Q: What is the target, and where is the site?

A: It is a bacterial ester cyclase, possibly one domain of it. The site covers helices near its N-terminus and a neighbouring loop and strand. Nothing here is measured: the structures and all effects on binding are computed predictions.

Q: The target's sequence is: MEPTEANKLVVQAYVKAFNQGDMQALRTIFAPDALVYGVLGWGSMEQVIPVWQELHNAFNIQLEVESIIAEGDEVAVRYTERGQSIGSFRGSAITDKTYEIVAMEHFVVRDGQVQRRWGARDSAAQFRQMGLSLG

The starting nanobody is: EVQLVESGGGLVQAGGSLRLSCAASGSVTNILFVGWYRQAPGKQRVVVASIFPPGITLYSNSVKGRFTISRDNAKNTVYLQMNSLKPEDTAVYYCWLLTRRRKSYWGQGTQVTVSS

Computed backbone of the complex, before any changes:
Amino acid sequence: MEPTEANKLVVQAYVKAFNQGDMQALRTIFAPDALVYGVLGWGSMEQVIPVWQELHNAFNIQLEVESIIAEGDEVAVRYTERGQSIGSFRGSAITDKTYEIVAMEHFVVRDGQVQRRWGARDSAAQFRQMGLSLG
Amino acid sequence: EVQLVESGGGLVQAGGSLRLSCAASGSVTNILFVGWYRQAPGKQRVVVASIFPPGITLYSNSVKGRFTISRDNAKNTVYLQMNSLKPEDTAVYYCWLLTRRRKSYWGQGTQVTVSS
């Protein structure tokens, strides 16, 4: 099996675990010392897991892979991301409105685990579609 | 060293079912994925289904909803239940196992032929 194919499989396991809101599975997918860039900046897995749990509780975020490419240890993914305002995130209102945006993630995969991950999304579009203020 | 032995292939009519088995012998630590590839005549070997321990399953879009991968850890055996088989599913099916150090182990392959 080509190394890039194996790395894509790791990232696909991440996507499934993320969509399921399975924080235990996410911990096994990421290296213990992984660094993750997300909505609150850089964090360790210990710092990021609670944030991912809060995001999932608030929006039930679902990622649909549109394109996945890999070279060396790196994997890049473009998604359609969907969710709904069904809970509060950092004090946000709850509107029941849905959103659909483009999201992108970039991964470094080493020894079969995610070592670094960057996530980017248009939070302005996300919140606007859900009728939320950016605060 | 790990050896993987497939069984359960054969000839089946469209709409039928088959269950493939893959028995692993030997000892492998640090398993990352275990699953099934297939290679149709004149085509590349492609992933069909896989398990990421502790139990995340992945399926190709062409088989999702029709095939089910499962694992019996006590028997070191992985199964592929194939339902609603189509002529397009005709291929040699390979069991495979990948370690975290990216060492791959492959079975010899088992032929599945789906007649129309």
């Amino acid at each position: 099996m080509e190394p890039t194919e194996a790395n894509k499989l790791v990232v696909q396991a991440y996507v499934k675990a993320f969509n399921q809101g399975d924080m235990q599975a996410l911990r096994t997918i990421f290296a213990p010392d992984a660094l993750v860039y997300g909505v609150l900046g850089w964090g360790s897995m210990e710092q990021v897991i609670p944030v991912w749990q809060e995001l999932h509780n608030a929006f039930n975020i679902q990622l649909e892979v549109e394109s996945i490419i890999a070279e060396g240890d790196e994997v890049a993914v473009r998604y359609t991301e969907r969710g709904q305002s069904i809970g509060s995130f950092r004090g946000s209102a709850i509107t029941d409105k849905t959103y659909e945006i483009v999201a992108m993630e970039h991964f470094v995969v080493r020894d079969g685990q995610v070592q670094r991950r960057w996530g980017a999304r248009d939070s302005a579009a996300q919140f606007r579609q859900m009728g939320l203020s950016l605060g | 060293e790990v050896q993987l032995v497939e069984s359960g292939g054969g000839l089946v009519q469209a709409g039928g079912s088959l269950r493939l088995s893959c028995a692993a012998s030997g000892s492998v630590t640090n398993i990352l994925f275990v699953g099934w590839y297939r290679q149709a005549p004149g085509k590349q070997r492609v992933v069909v289904a896989s398990i990421f321990p502790p139990g995340i399953t992945l399926y190709s879009n062409s088989v999702k909803g029709r095939f089910t991968i499962s694992r019996d850890n006590a028997k070191n055996t992985v199964y592929l239940q194939m339902n609603s088989l189509k002529p397009e599913d005709t291929a040699v099916y390979y069991c495979w196992l990948l370690t975290r150090r990216r060492k791959s182990y492959w079975g010899q392959g088992t032929q599945v032929t789906v007649s129309s």

Numbering each chain sequentially, without an antibody scheme, mutation L32P alters a CDR1 leucine resting on target V10 and G112, and L58E a CDR2 leucine against target Q12, A13 and K16. Does the pair reduce affinity?

A: Yes, predicted affinity falls sharply, with no reliable pose. Proline may distort the loop, or glutamate may suit the helix face poorly. The starting design remains the current lead.

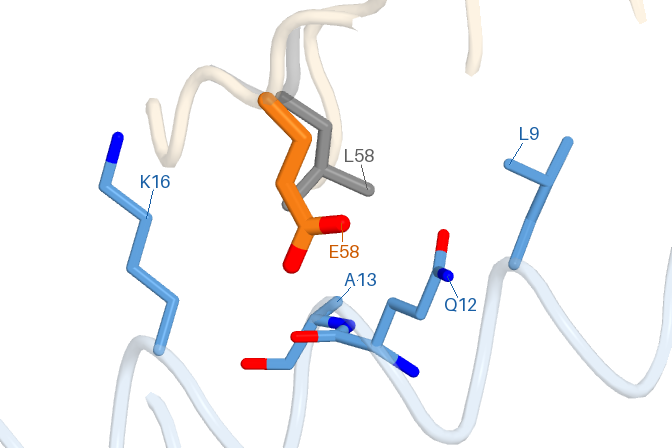
L58E is overlaid on the earlier pose near target L9, Q12, A13 and K16, with the old side chain gray, the new one orange and target residues blue. Throughout, dashed lines are the polar contacts of just the one model drawn; the text goes by what most predictions agree on, which may be fewer bonds.

Q: L32N changes that same leucine by target V10 and G112, and S104E a CDR3 serine grazing target M1. Will the target be bound less tightly?

A: No, more tightly in the prediction, and this variant becomes the current lead. Binder N32 and E104 hydrogen-bond to the backbones of target G112 and M1 respectively. Either polar anchor could explain the gain.

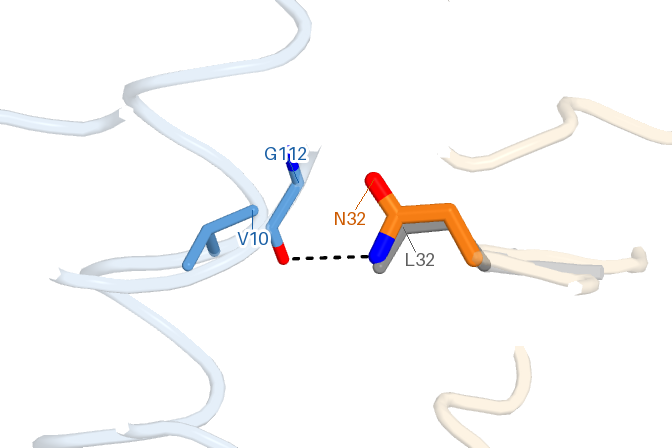
L32N is shown with target V10 and G112.

Q: F33Y adds a hydroxyl to the CDR1 ring lying on target L9 and V10. Is complex formation favoured or disfavoured?

A: Strongly disfavoured, the model suggests, and no dependable pose emerges. This nonpolar patch probably lacks room or a partner for the hydroxyl.

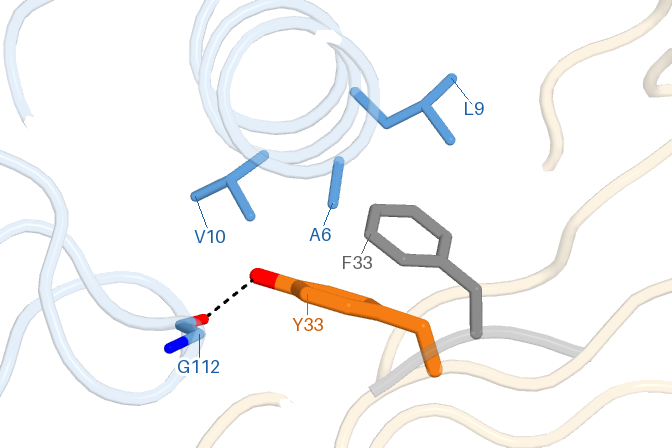
F33Y is shown with target A6, L9, V10 and G112.

Q: In CDR2, F52N changes a contact with target A13, T28 and I29, and I56F one with A13, K16, A25 and I29. In CDR3, W96N changes a contact with target M1, and R101N a salt bridge to target D111. Do they reduce affinity?

A: Yes, computed affinity drops greatly, and the binder cannot be placed with confidence. Lost aromatic packing, crowding or the missing charge could each contribute.

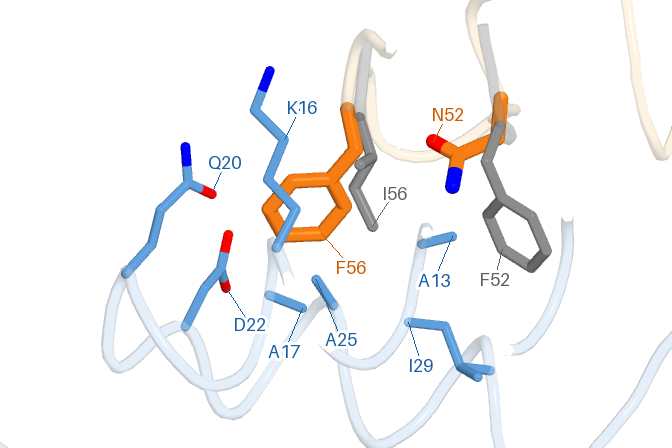
I56F and F52N are overlaid on the earlier pose near target A13, K16, A25 and I29.

Q: L58S shortens the CDR2 leucine on target Q12, A13 and K16. Will binding be less tight?

A: Yes, it is predicted to loosen. Serine only brushes target K16, and binder T57 loses its hydrogen bond to that lysine. Leucine probably both covers the helix and steadies its neighbour.

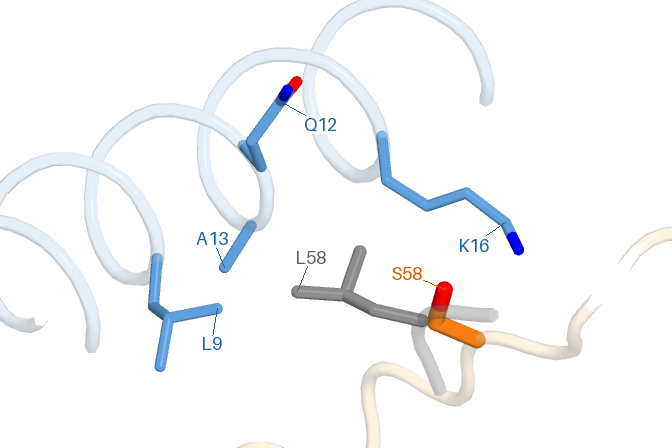
L58S is shown with target L9, Q12, A13 and K16.

Q: I56V trims the CDR2 side chain touching target A13, K16, A25 and I29. Does that favour or disfavour the complex?

A: It favours it in the model, giving a new current lead. Valine keeps target A13 and K16 but gives up A25 and I29, while binder F33 gains target A13. The smaller residue may let the binder settle better against the helix.

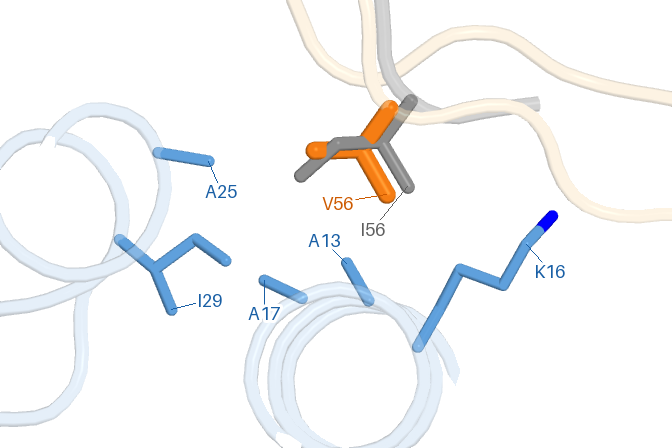
I56V is shown with target A13, K16, A17, A25 and I29.

Q: Also in CDR2, P54G replaces a proline against target T28, and T57E a threonine whose backbone hydrogen-bonds to target K16. Is affinity reduced?

A: Yes, modelled affinity decreases. The backbone bond survives, but glycine only skims target A25 and T28. Binder N32 loses target G112, and binder L58 loses target K16, suggesting a shift across the interface.

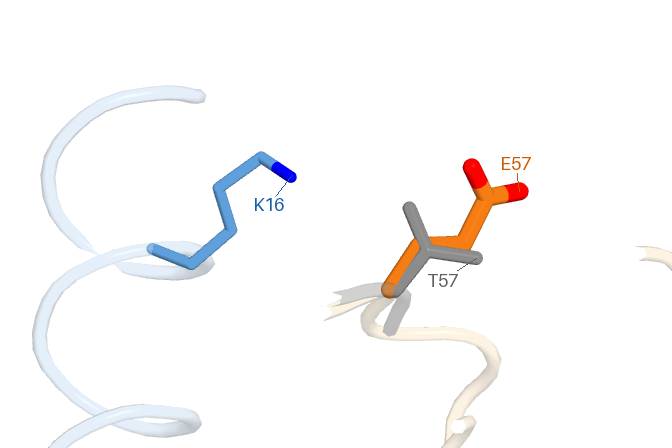
T57E is shown with target K16.

Q: F33D changes the CDR1 ring on target L9, V10 and A13. With it come P54N by target T28, V56S by target A13 and K16, and R101Q at the salt bridge to target D111. Will the target be held less tightly?

A: Yes, far less tightly by prediction, without a credible pose. A charge on the hydrophobic patch is a plausible cause, though this variant cannot isolate it.

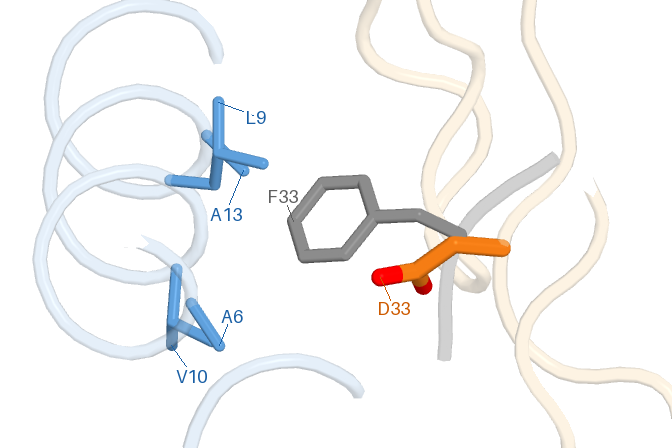
F33D is overlaid on the earlier pose near target A6, L9, V10 and A13.

Q: V56L enlarges the CDR2 valine on target A13 and K16, and E104W replaces the CDR3 glutamate bonded to target M1's backbone. Is association favoured or disfavoured?

A: Heavily disfavoured in the calculation, with the pose left uncertain. Leucine may fit the helix badly, and tryptophan cannot accept a hydrogen bond as glutamate does.

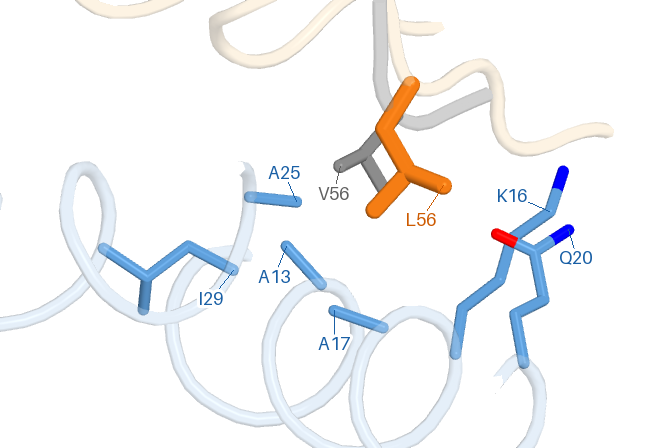
V56L is shown with target A13, K16, A17, Q20, A25 and I29.

Q: F52H swaps the CDR2 ring against target A13, T28 and I29 for a more polar one. Does it reduce affinity?

A: No, predicted affinity seems steady, and the current lead stays. Histidine touches the same residues, so a flat ring may be enough here.

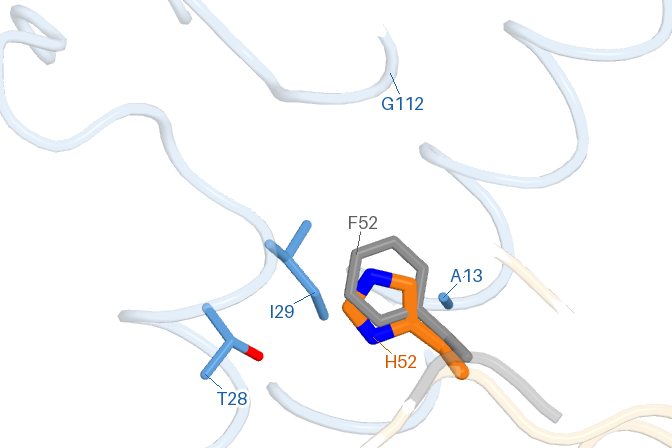
F52H is shown with target A13, T28, I29 and G112.

Q: F33M removes the ring on target L9, V10 and A13, and F52N the ring on target A13, T28 and I29. Will binding loosen?

A: Yes, it is expected to loosen greatly, and no trustworthy pose appears. Flexible methionine or small, polar asparagine may fail to replace an aromatic face.

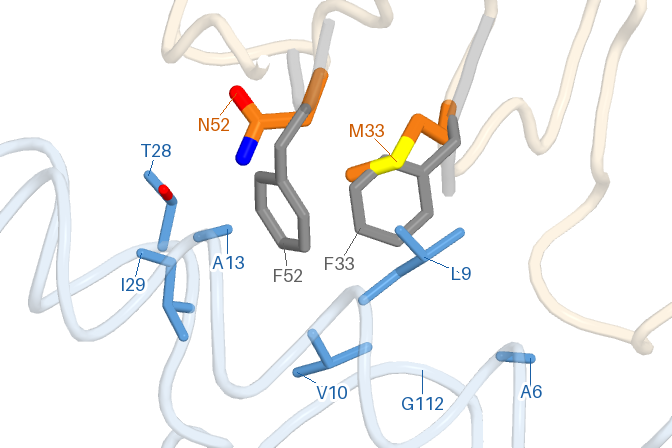
F33M and F52N are overlaid on the earlier pose near target L9, V10, A13, T28 and I29.

Q: R102L replaces a CDR3 arginine that touches target A6 and hydrogen-bonds to target N7. Is complex formation favoured or disfavoured?

A: Strongly disfavoured, according to the model, with no settled placement. Leucine's side chain cannot make that bond, which may matter in this particular design.

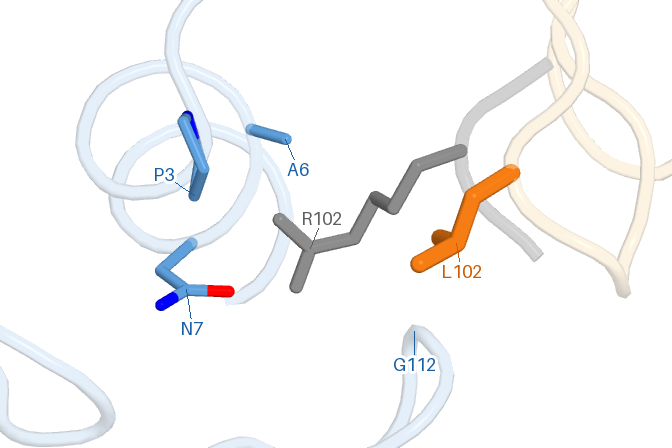
R102L is overlaid on the earlier pose near target P3, A6, N7 and G112.

Q: T57L alters the CDR2 residue whose backbone bonds to target K16. In CDR3, L98E changes a faint contact with target M1 and A6, R100K a contact with target Q113, and R102K those with target A6 and N7. Do they lower affinity?

A: Yes, computed affinity falls steeply, and the pose is unresolved. Lysine may not reproduce arginine's contacts, or glutamate may be costly near nonpolar residues, but the effects cannot be separated.

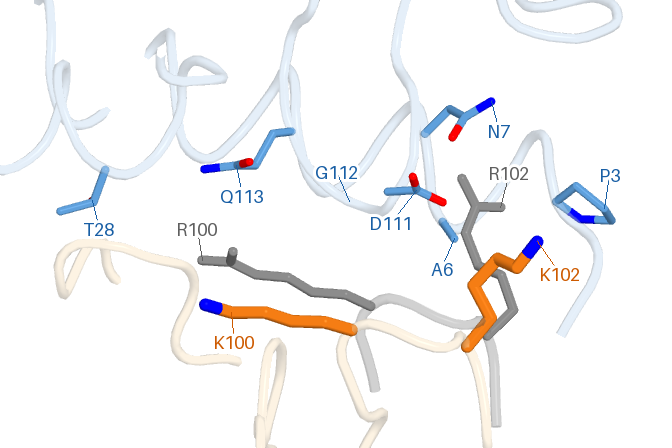
R102K and R100K are overlaid on the earlier pose near target A6, N7, D111 and Q113.

Q: In CDR2, F52H changes the ring on target A13, T28 and I29, P53V a proline grazing T28, and P54G a proline resting on it. R102L changes the CDR3 contact with target A6 and N7. Will the target be bound less tightly?

A: No, far more tightly in the prediction, making this the current lead. Binder H52 keeps the ring's contacts, V53 has no stable contact, and G54 skims target A25 and T28. Binder L102 meets target P3, while binder V56 gains target A17 and binder L58 gains target L9.

Replacing both prolines may let CDR2 lie closer along the helix. Yet F52H alone is neutral, R102L alone fares far worse, and P54G with T57E fares worse. P53V is never isolated, so the gain belongs to the combination, and the contacts do not fully explain it.

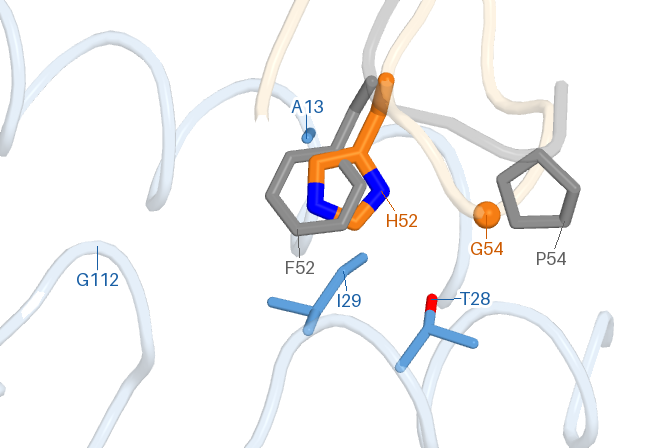
F52H and P54G are shown with target A13, T28, I29 and G112.

Q: T57P changes the CDR2 residue backbone-bonded to target K16, and R100S the CDR3 arginine now lying across target D111, G112 and Q113. Is the complex favoured or disfavoured?

A: Greatly disfavoured, as modelled. The backbone bond persists, but serine hardly reaches target D111 and G112, and binder L58 loses target L9 and K16. Lost reach in CDR3 or proline strain in CDR2 could be responsible.

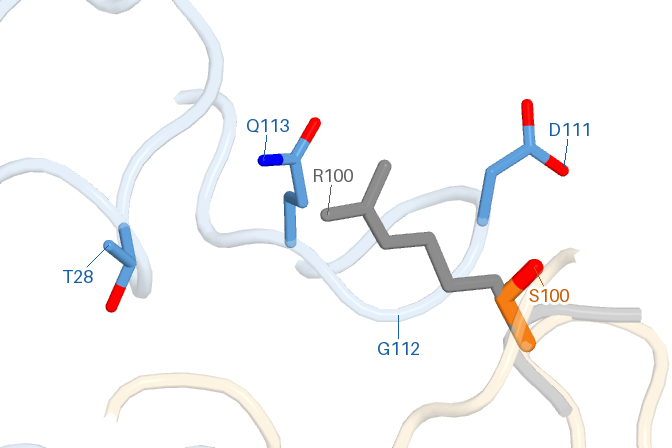
R100S is shown with target T28, D111, G112 and Q113.

Q: F33T shrinks the CDR1 residue on target L9, V10 and A13, and R100G removes the side chain on target D111, G112 and Q113. Does this reduce affinity?

A: Yes, predicted affinity drops sharply, leaving no convincing pose. Both mutations probably take away useful packing surface.

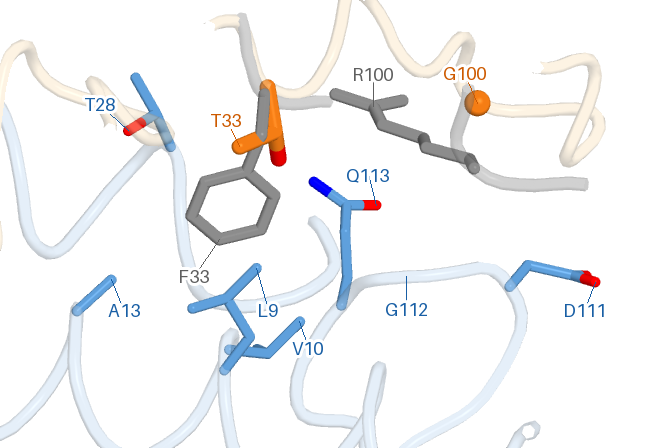
F33T and R100G are overlaid on the earlier pose near target L9, V10, A13, D111, G112 and Q113.

Q: Which design is best overall?

A: The one carrying L32N, F52H, P53V, P54G, I56V, R102L and S104E. It is predicted to bind far better than the start, with a confidently modelled interface. Its sequence is: EVQLVESGGGLVQAGGSLRLSCAASGSVTNINFVGWYRQAPGKQRVVVASIHVGGVTLYSNSVKGRFTISRDNAKNTVYLQMNSLKPEDTAVYYCWLLTRRLKEYWGQGTQVTVSS

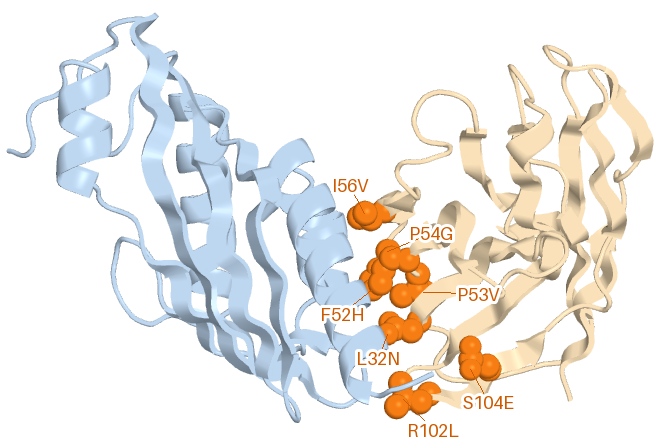
The whole final complex shows the target in pale blue and the binder in pale orange, with side chains that differ from the start as orange spheres.

Q: What does this target want from a binder?

A: The predictions favour closely fitted, mostly nonpolar cover for its helices. That means binder F33 on target L9, V10 and A13, a phenylalanine or histidine ring at binder 52 by target T28 and I29, and compact V56 with L58 along target A13 and K16. Between those two, binder T57 offers its backbone to target K16.

Around this core, they favour polar binder N32 and E104 for the backbones of target G112 and M1, binder W96 against M1, and the long binder R100 across target D111 to Q113, although none is tested singly. Leucine at binder 102 is favoured only alongside the remodelled, proline-free CDR2.

They argue against adding even a hydroxyl to binder F33 or making L58 small and polar. Less certainly, they discourage enlarging binder V56 or shortening R100.